# Side-chain preferences of a minibinder against Campylobacter acyl carrier protein

The target was acyl carrier protein from Campylobacter: MKEVKQFFEKIGRSDIDETVDNLIEGGVLDSIEIMNLIQEIEAYYEFLINFDYITPENFRNFQTINIMLKNIKENN

The starting design was a minibinder of 83 residues: SLAEARRVADFIEEDLDNIERLLERLEAGEDEEDLRFQIRALILRVGTLADRLGRSEAAADFRGARERQAERNRALAERFAAQ

Predicted starting complex, target first:
């Protein structure tokens, strides 16, 4: 969770925390912000996120992002 | 290094291939929201990877590939915008 918060801070969205839902479908993040978030994640972990994981559901909120990242790390 | 640059170029090719496959699905009328989300993300990632490749010490070794990849990404982005 703490790692996910830092990614939002790095893209200039410190206003977003674990209580915010529907980040994609709710229009909270625009396309550029979503890509900036993905880039920060990829830079931090030094891997590329397989495009199959790049879905509105996986990026719905802090909890789903964290679960997605756990699954990616477990699968290499 | 040359090996690292080759890996980045291969990632770009993979992303470009996936953009094209997703676009074909979008053009065939499949569920638009997930496809559009994925296509946008991949087009932008290609740009980031292309910048990384162009800043590498081995960039000159990949000049032809870099030019073709950039043209292909631009064409795919234009095709996406028409949807």

The site combined a hydrophobic surface, including target Ile24, Ile34, Met35, Leu48, Phe51, Ile54 and Pro56, with acidic residues such as Glu25 and Glu42. The binder's second helix made most of the contacts, while its first helix reached target Leu48 and Phe51. Nothing was tested in the laboratory, and all structures and effects on binding were computed.

## The second helix

The first round made the swap Phe37Ile, which ranked far lower than the starting design. The binder's phenylalanine had lain against target Ile24, Ile34, Ile54, Thr55 and Pro56, whereas the variant could not be placed with confidence. A smaller, branched side chain probably could not span so broad a patch.

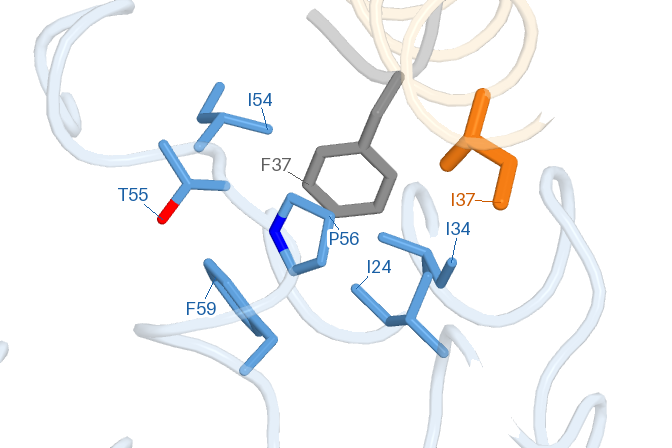
Binder Phe37Ile, with the old side chain in gray, the new in orange, and target residues including Ile24, Ile34 and Pro56 in blue. The close-ups each come from a single predicted structure, whose polar contacts are dashed; some don't hold up in repeat predictions, and the text doesn't count them.

Arg45Glu scored below the starting design and was also dropped. Binder Arg45 had formed a salt bridge with target Glu42, hydrogen-bonded to the backbone of Ile49 and rested against Met35 and Leu48. No reliable complex emerged for the variant, but glutamate would be expected to repel Glu42 and could not donate that hydrogen bond.

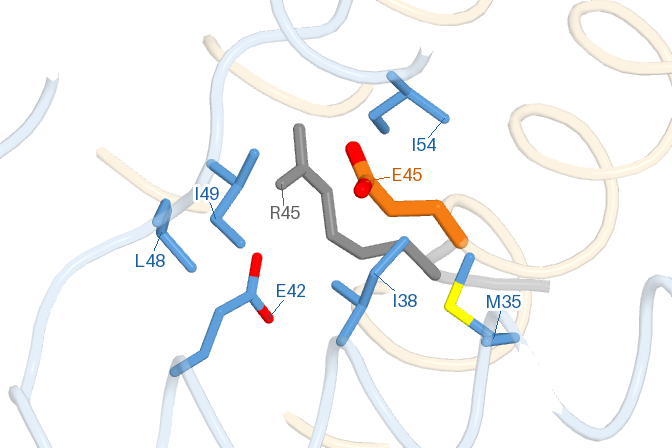
Binder Arg45Glu beside target Met35, Glu42, Leu48 and Ile49.

With Leu44Gly, predicted affinity rose, and the variant became the running best. Leucine had packed against target Met35, while glycine only grazed Met35 and Gln39; elsewhere, binder Gln38 gained packing against target Ile54. Removing bulk may have let the helix settle more favorably, despite glycine's usual cost to helix stability.

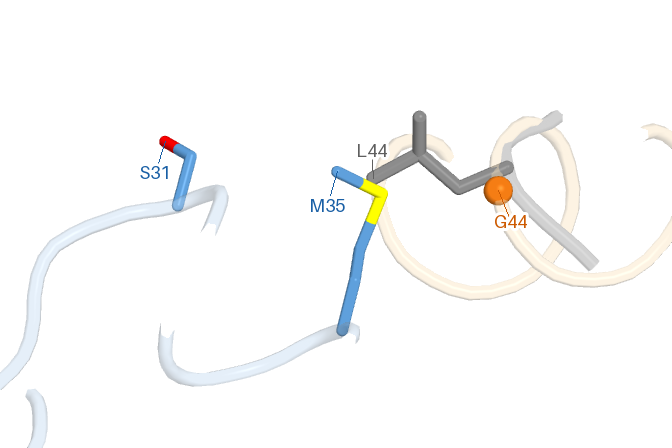
Binder Leu44Gly near target Ser31 and Met35.

## The first helix at target Leu48

Phe11Asp ranked far higher and was carried forward. Both side chains contacted target Leu48, but new packing appeared between binder Asp34 and target Thr55, and between binder Gln38 and target Phe51. Binder Glu33 also came close to the like-charged target Glu25. The smaller residue perhaps allowed the second helix to sit better.

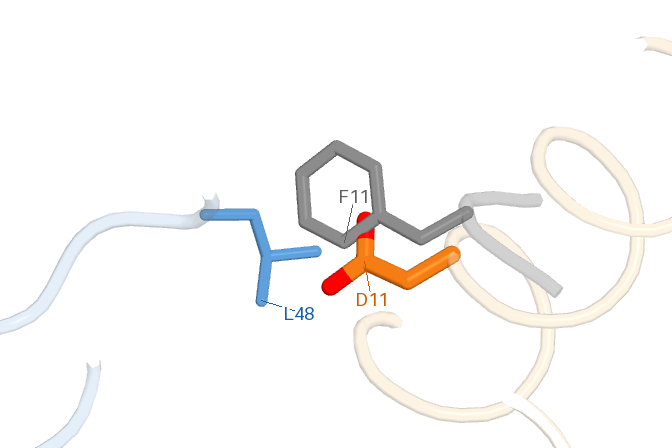
Binder Phe11Asp against target Leu48.

The next swap, Asp11Asn, left predicted affinity about the same, so aspartate stayed. Asparagine, similar in size but neutral, kept the contact with target Leu48. This suggested that the previous gain owed more to replacing the bulky ring than to adding a negative charge.

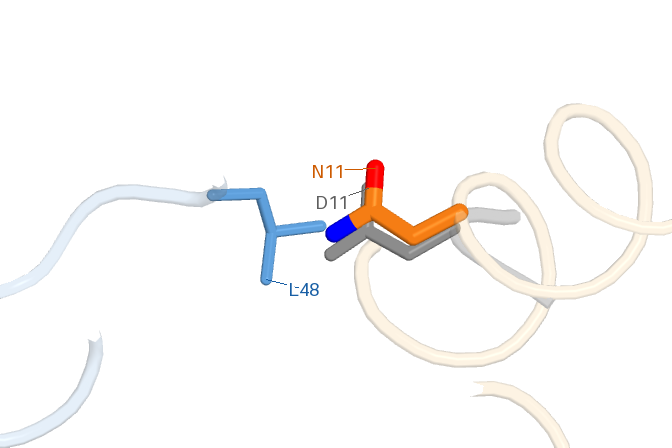
Binder Asp11Asn against target Leu48.

## Around target Phe51 and Gln39

Gln38Asn scored far below the running best. Binder Gln38 had hydrogen-bonded to the backbone of target Phe51 while packing against Phe51 and Ile54. Asparagine, one methylene shorter, kept the bond but lost the packing, and binder Asp34 lost its contact with target Thr55. The amide alone was apparently insufficient without glutamine's reach.

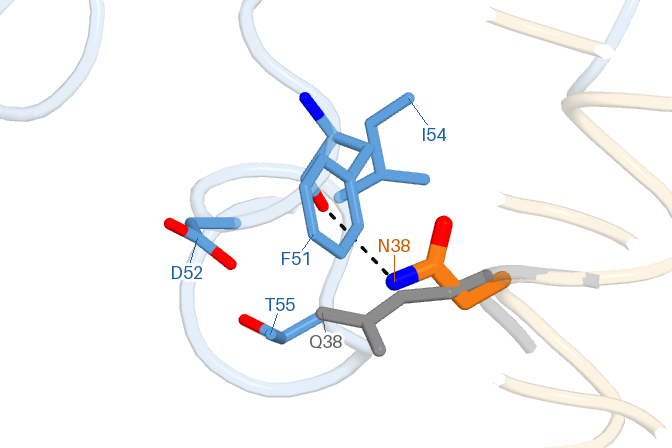
Binder Gln38Asn with target Phe51, Asp52, Ile54 and Thr55.

A round pairing Thr48Ser with Gly54Glu ranked about level with the running best and was not adopted. Serine preserved threonine's contact with target Gln39, as might be expected of another small hydroxyl-bearing residue. Binder position 54 had no consistent contact with the target as either glycine or glutamate.

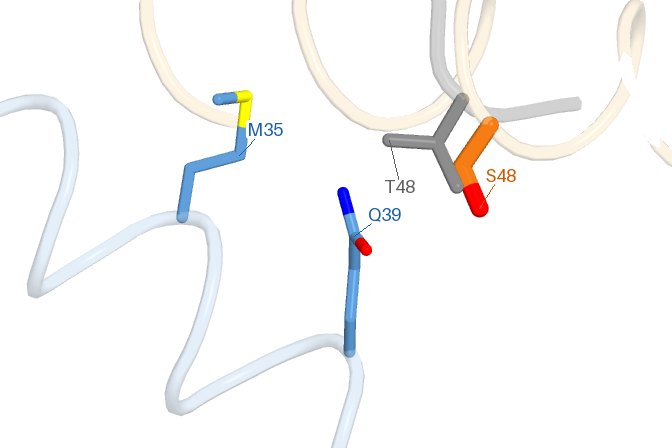
Binder Thr48Ser near target Met35 and Gln39.

Predicted affinity fell sharply with Leu22Phe. This first-helix position still met target Phe51, and binder Leu49 gained contact with target Leu48. However, binder Gln38 and Asp34 lost their packing against target Phe51 and Thr55, respectively, and binder Glu33 moved away from target Glu25. The larger ring may have shifted the whole binder across the site.

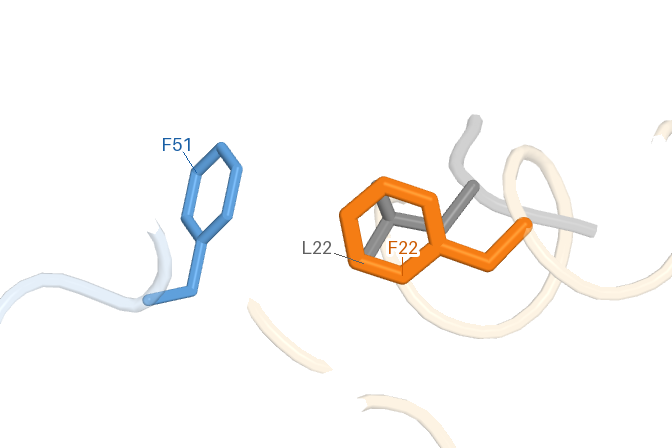
Binder Leu22Phe beside target Phe51.

Leu42Arg likewise ranked far lower. The leucine had covered target Phe51 from the second helix, and the variant had no dependable placement. A long, charged side chain was probably a poor substitute for a compact hydrophobic one beside this ring.

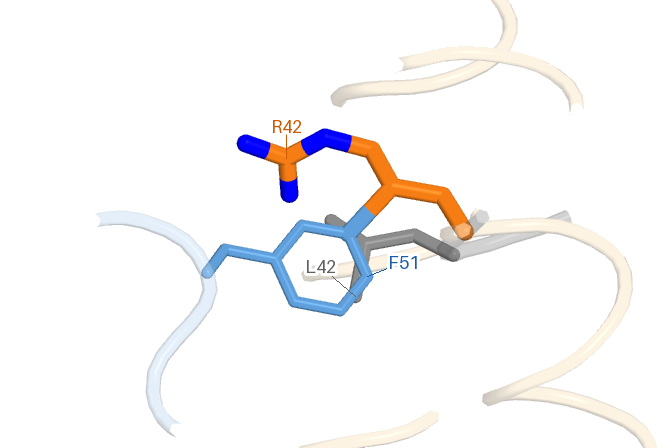
Binder Leu42Arg beside target Phe51.

## The second helix near target Ser31 and Pro56

Together, Phe37Trp and Gly44Gln scored far below the running best. Binder Phe37 had filled its hydrophobic patch, which by now included target Phe59, and binder Gly44 had lain lightly against target Met35. Both swaps added bulk and either might have caused crowding, but the modelled complex was too uncertain to show this, and neither was tried alone.

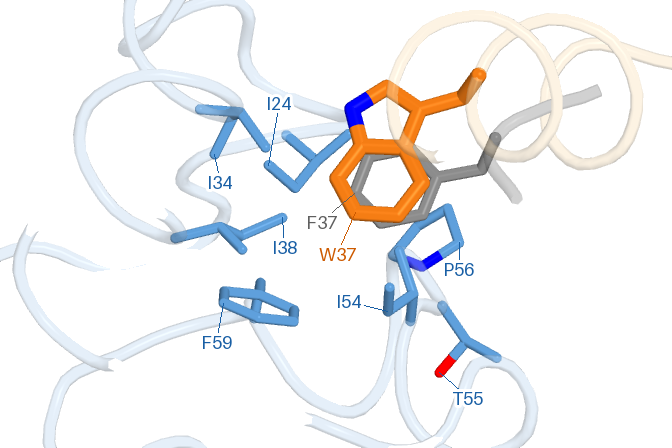
Binder Phe37Trp among target residues including Ile24, Ile34, Ile54 and Phe59.

Asp34Val with Thr48Ser ranked higher, and both entered the running best. Binder Asp34 had touched target Thr55 while lying near the negatively charged Glu57; valine carried no charge and only brushed Thr55 and Pro56. Binder Ser48 kept a faint contact with target Gln39. Relief of repulsion was a plausible explanation, since Thr48Ser had earlier been part of a neutral pair, although this round did not separate the two swaps.

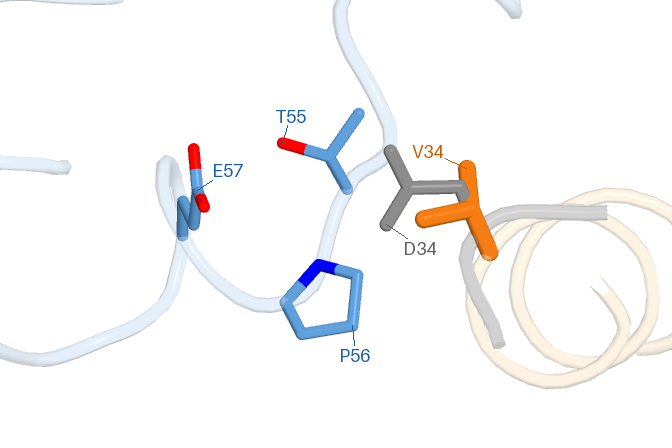
Binder Asp34Val with target Thr55, Pro56 and Glu57.

Combining Leu35Val and Arg40Asp made little difference to the ranking, and neither was kept. Binder position 35 had no stable target contact, and position 40 only skimmed target Ser31 with either charge, which may explain the tolerance. Binder Gln38 lost its packing against target Ile54 at no evident net cost.

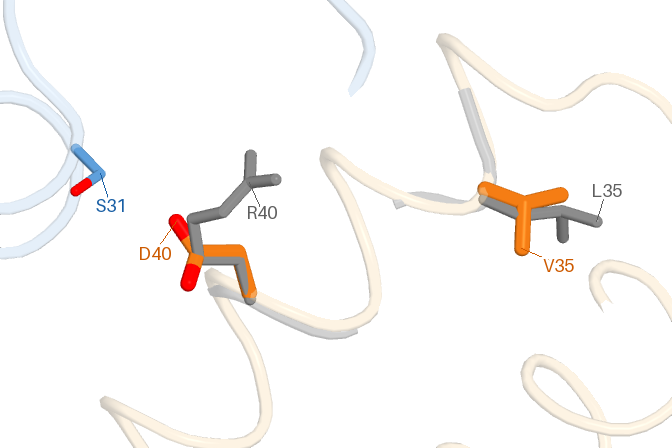
Binder Arg40Asp and Leu35Val, shown with target Ser31.

Glu33Ile with Gln38Asp brought a steep fall in predicted affinity. Binder Glu33 had rested on target Pro56 near Glu25, while binder Gln38 had engaged target Phe51 and Ile54. The variant could not be positioned reliably. Aspartate lacks both the length and the hydrogen-bond donor of glutamine, making it a likely contributor, but an effect of Glu33Ile could not be excluded.

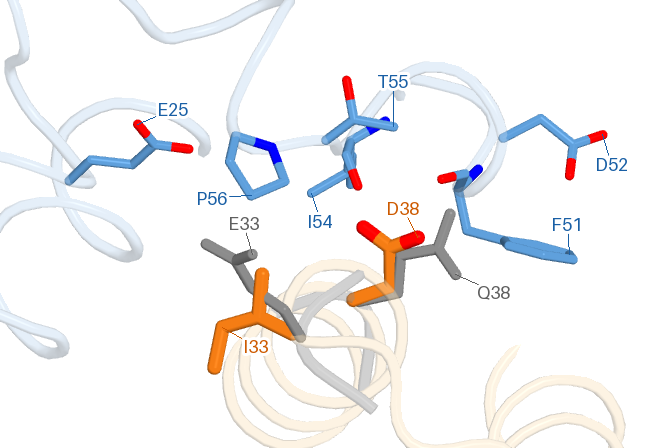
Binder Glu33Ile and Gln38Asp laid onto the earlier design's pose, with target Glu25, Phe51, Ile54 and Pro56.

## Along target Ile54 to Glu57

Ala41Glu scored about the same as the running best, which retained alanine. The longer side chain kept the contact with target Ile54 and also reached Ile34 and Ile38, while binder Ser48 gained a hydrogen bond to target Gln39. In exchange, binder Glu33 and Phe37 lost contact with target Pro56 and Phe59, respectively. These gains and losses may have cancelled.

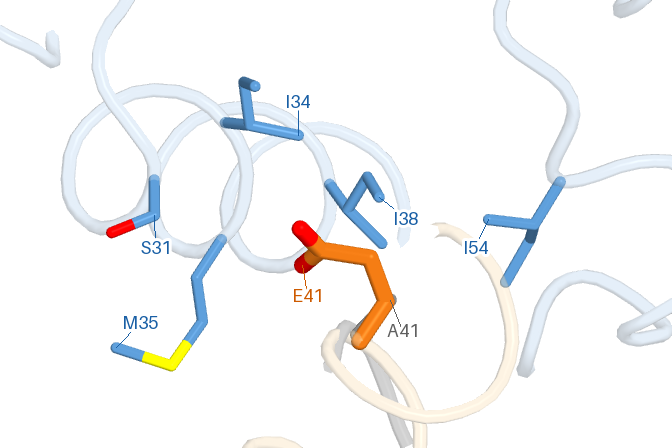
Binder Ala41Glu among target residues including Ile34, Ile38 and Ile54.

Phe37Ile, now made in the current running best, again ranked far lower. Isoleucine reached only target Ser31 and Ile34, giving up Ile24, Ile54, Thr55, Pro56 and Phe59. Neighboring contacts rearranged: binder Val34 gained packing with target Pro56 and binder Arg40 engaged target Ser31 and Ile32, while binder Glu33 and Ala41 lost theirs. The new contacts apparently could not replace the ring's broad coverage.

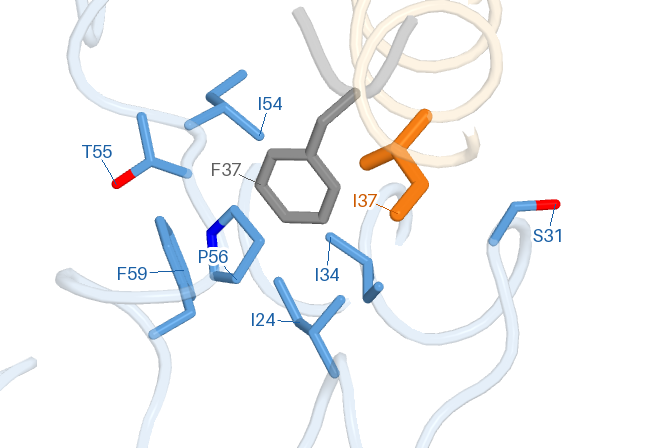
Binder Phe37Ile with target residues including Ser31, Ile34, Ile54 and Pro56.

Predicted affinity fell with Val34Glu, so valine remained. Glutamate packed more fully against target Thr55 and Pro56 but returned a negative charge to the vicinity of Glu57. This supported the inference that avoiding repulsion mattered more here than adding contact.

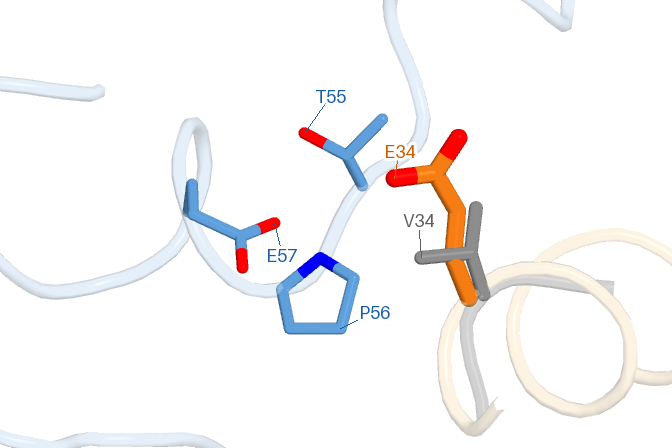
Binder Val34Glu near target Thr55, Pro56 and Glu57.

Gln38Tyr scored far below the running best. Glutamine had combined a backbone hydrogen bond to target Phe51 with packing against Phe51 and Ile54, whereas tyrosine yielded no trustworthy arrangement. Its rigid ring was probably too large to fit so near the target's backbone.

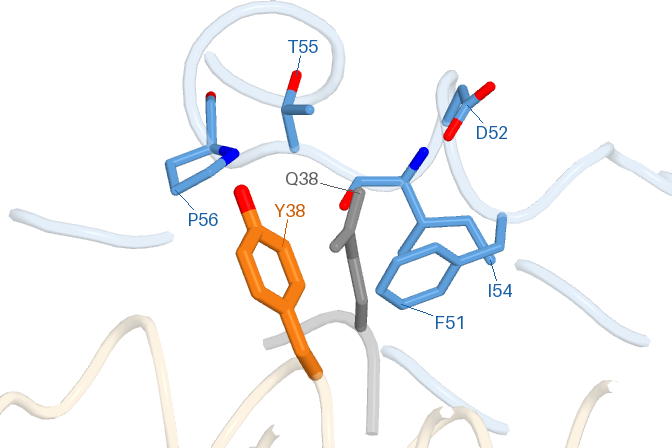
Binder Gln38Tyr with target residues including Phe51, Asp52 and Ile54.

## The interface as a whole

The best design overall carried Phe11Asp, Asp34Val, Leu44Gly and Thr48Ser. It ranked far higher than the start, and its interface was predicted with confidence.

Its sequence was: SLAEARRVADDIEEDLDNIERLLERLEAGEDEEVLRFQIRALIGRVGSLADRLGRSEAAADFRGARERQAERNRALAERFAAQ

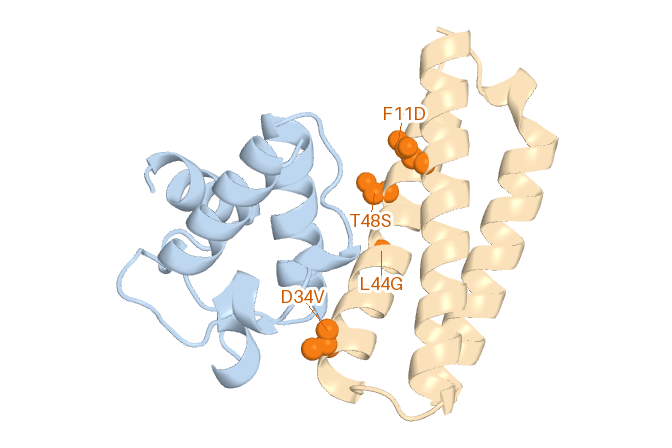
The final complex, with the target in pale blue, the binder in pale orange and side chains that differ from the start as orange spheres.

The predictions favored an interface carried by the binder's second helix. Phe37 spanned the target's hydrophobic patch, Gln38 supplied both packing and a hydrogen bond to the backbone of target Phe51, and Arg45 offered a positive charge to target Glu42. Binder Leu22 and Leu42 provided moderately sized hydrophobic side chains against target Phe51.

Around this core, the predictions favored a small polar residue at binder position 11, glycine over leucine at 44 and, less certainly, an uncharged residue at 34. Positions 35, 40, 41, 48 and 54 appeared tolerant of the swaps tried. The changes to avoid in the binder were isoleucine in place of the ring at 37, a shorter or aromatic residue at 38, phenylalanine at 22, arginine at 42, and acidic side chains at 45 or 34, where they would face the target's Glu42 or Glu57.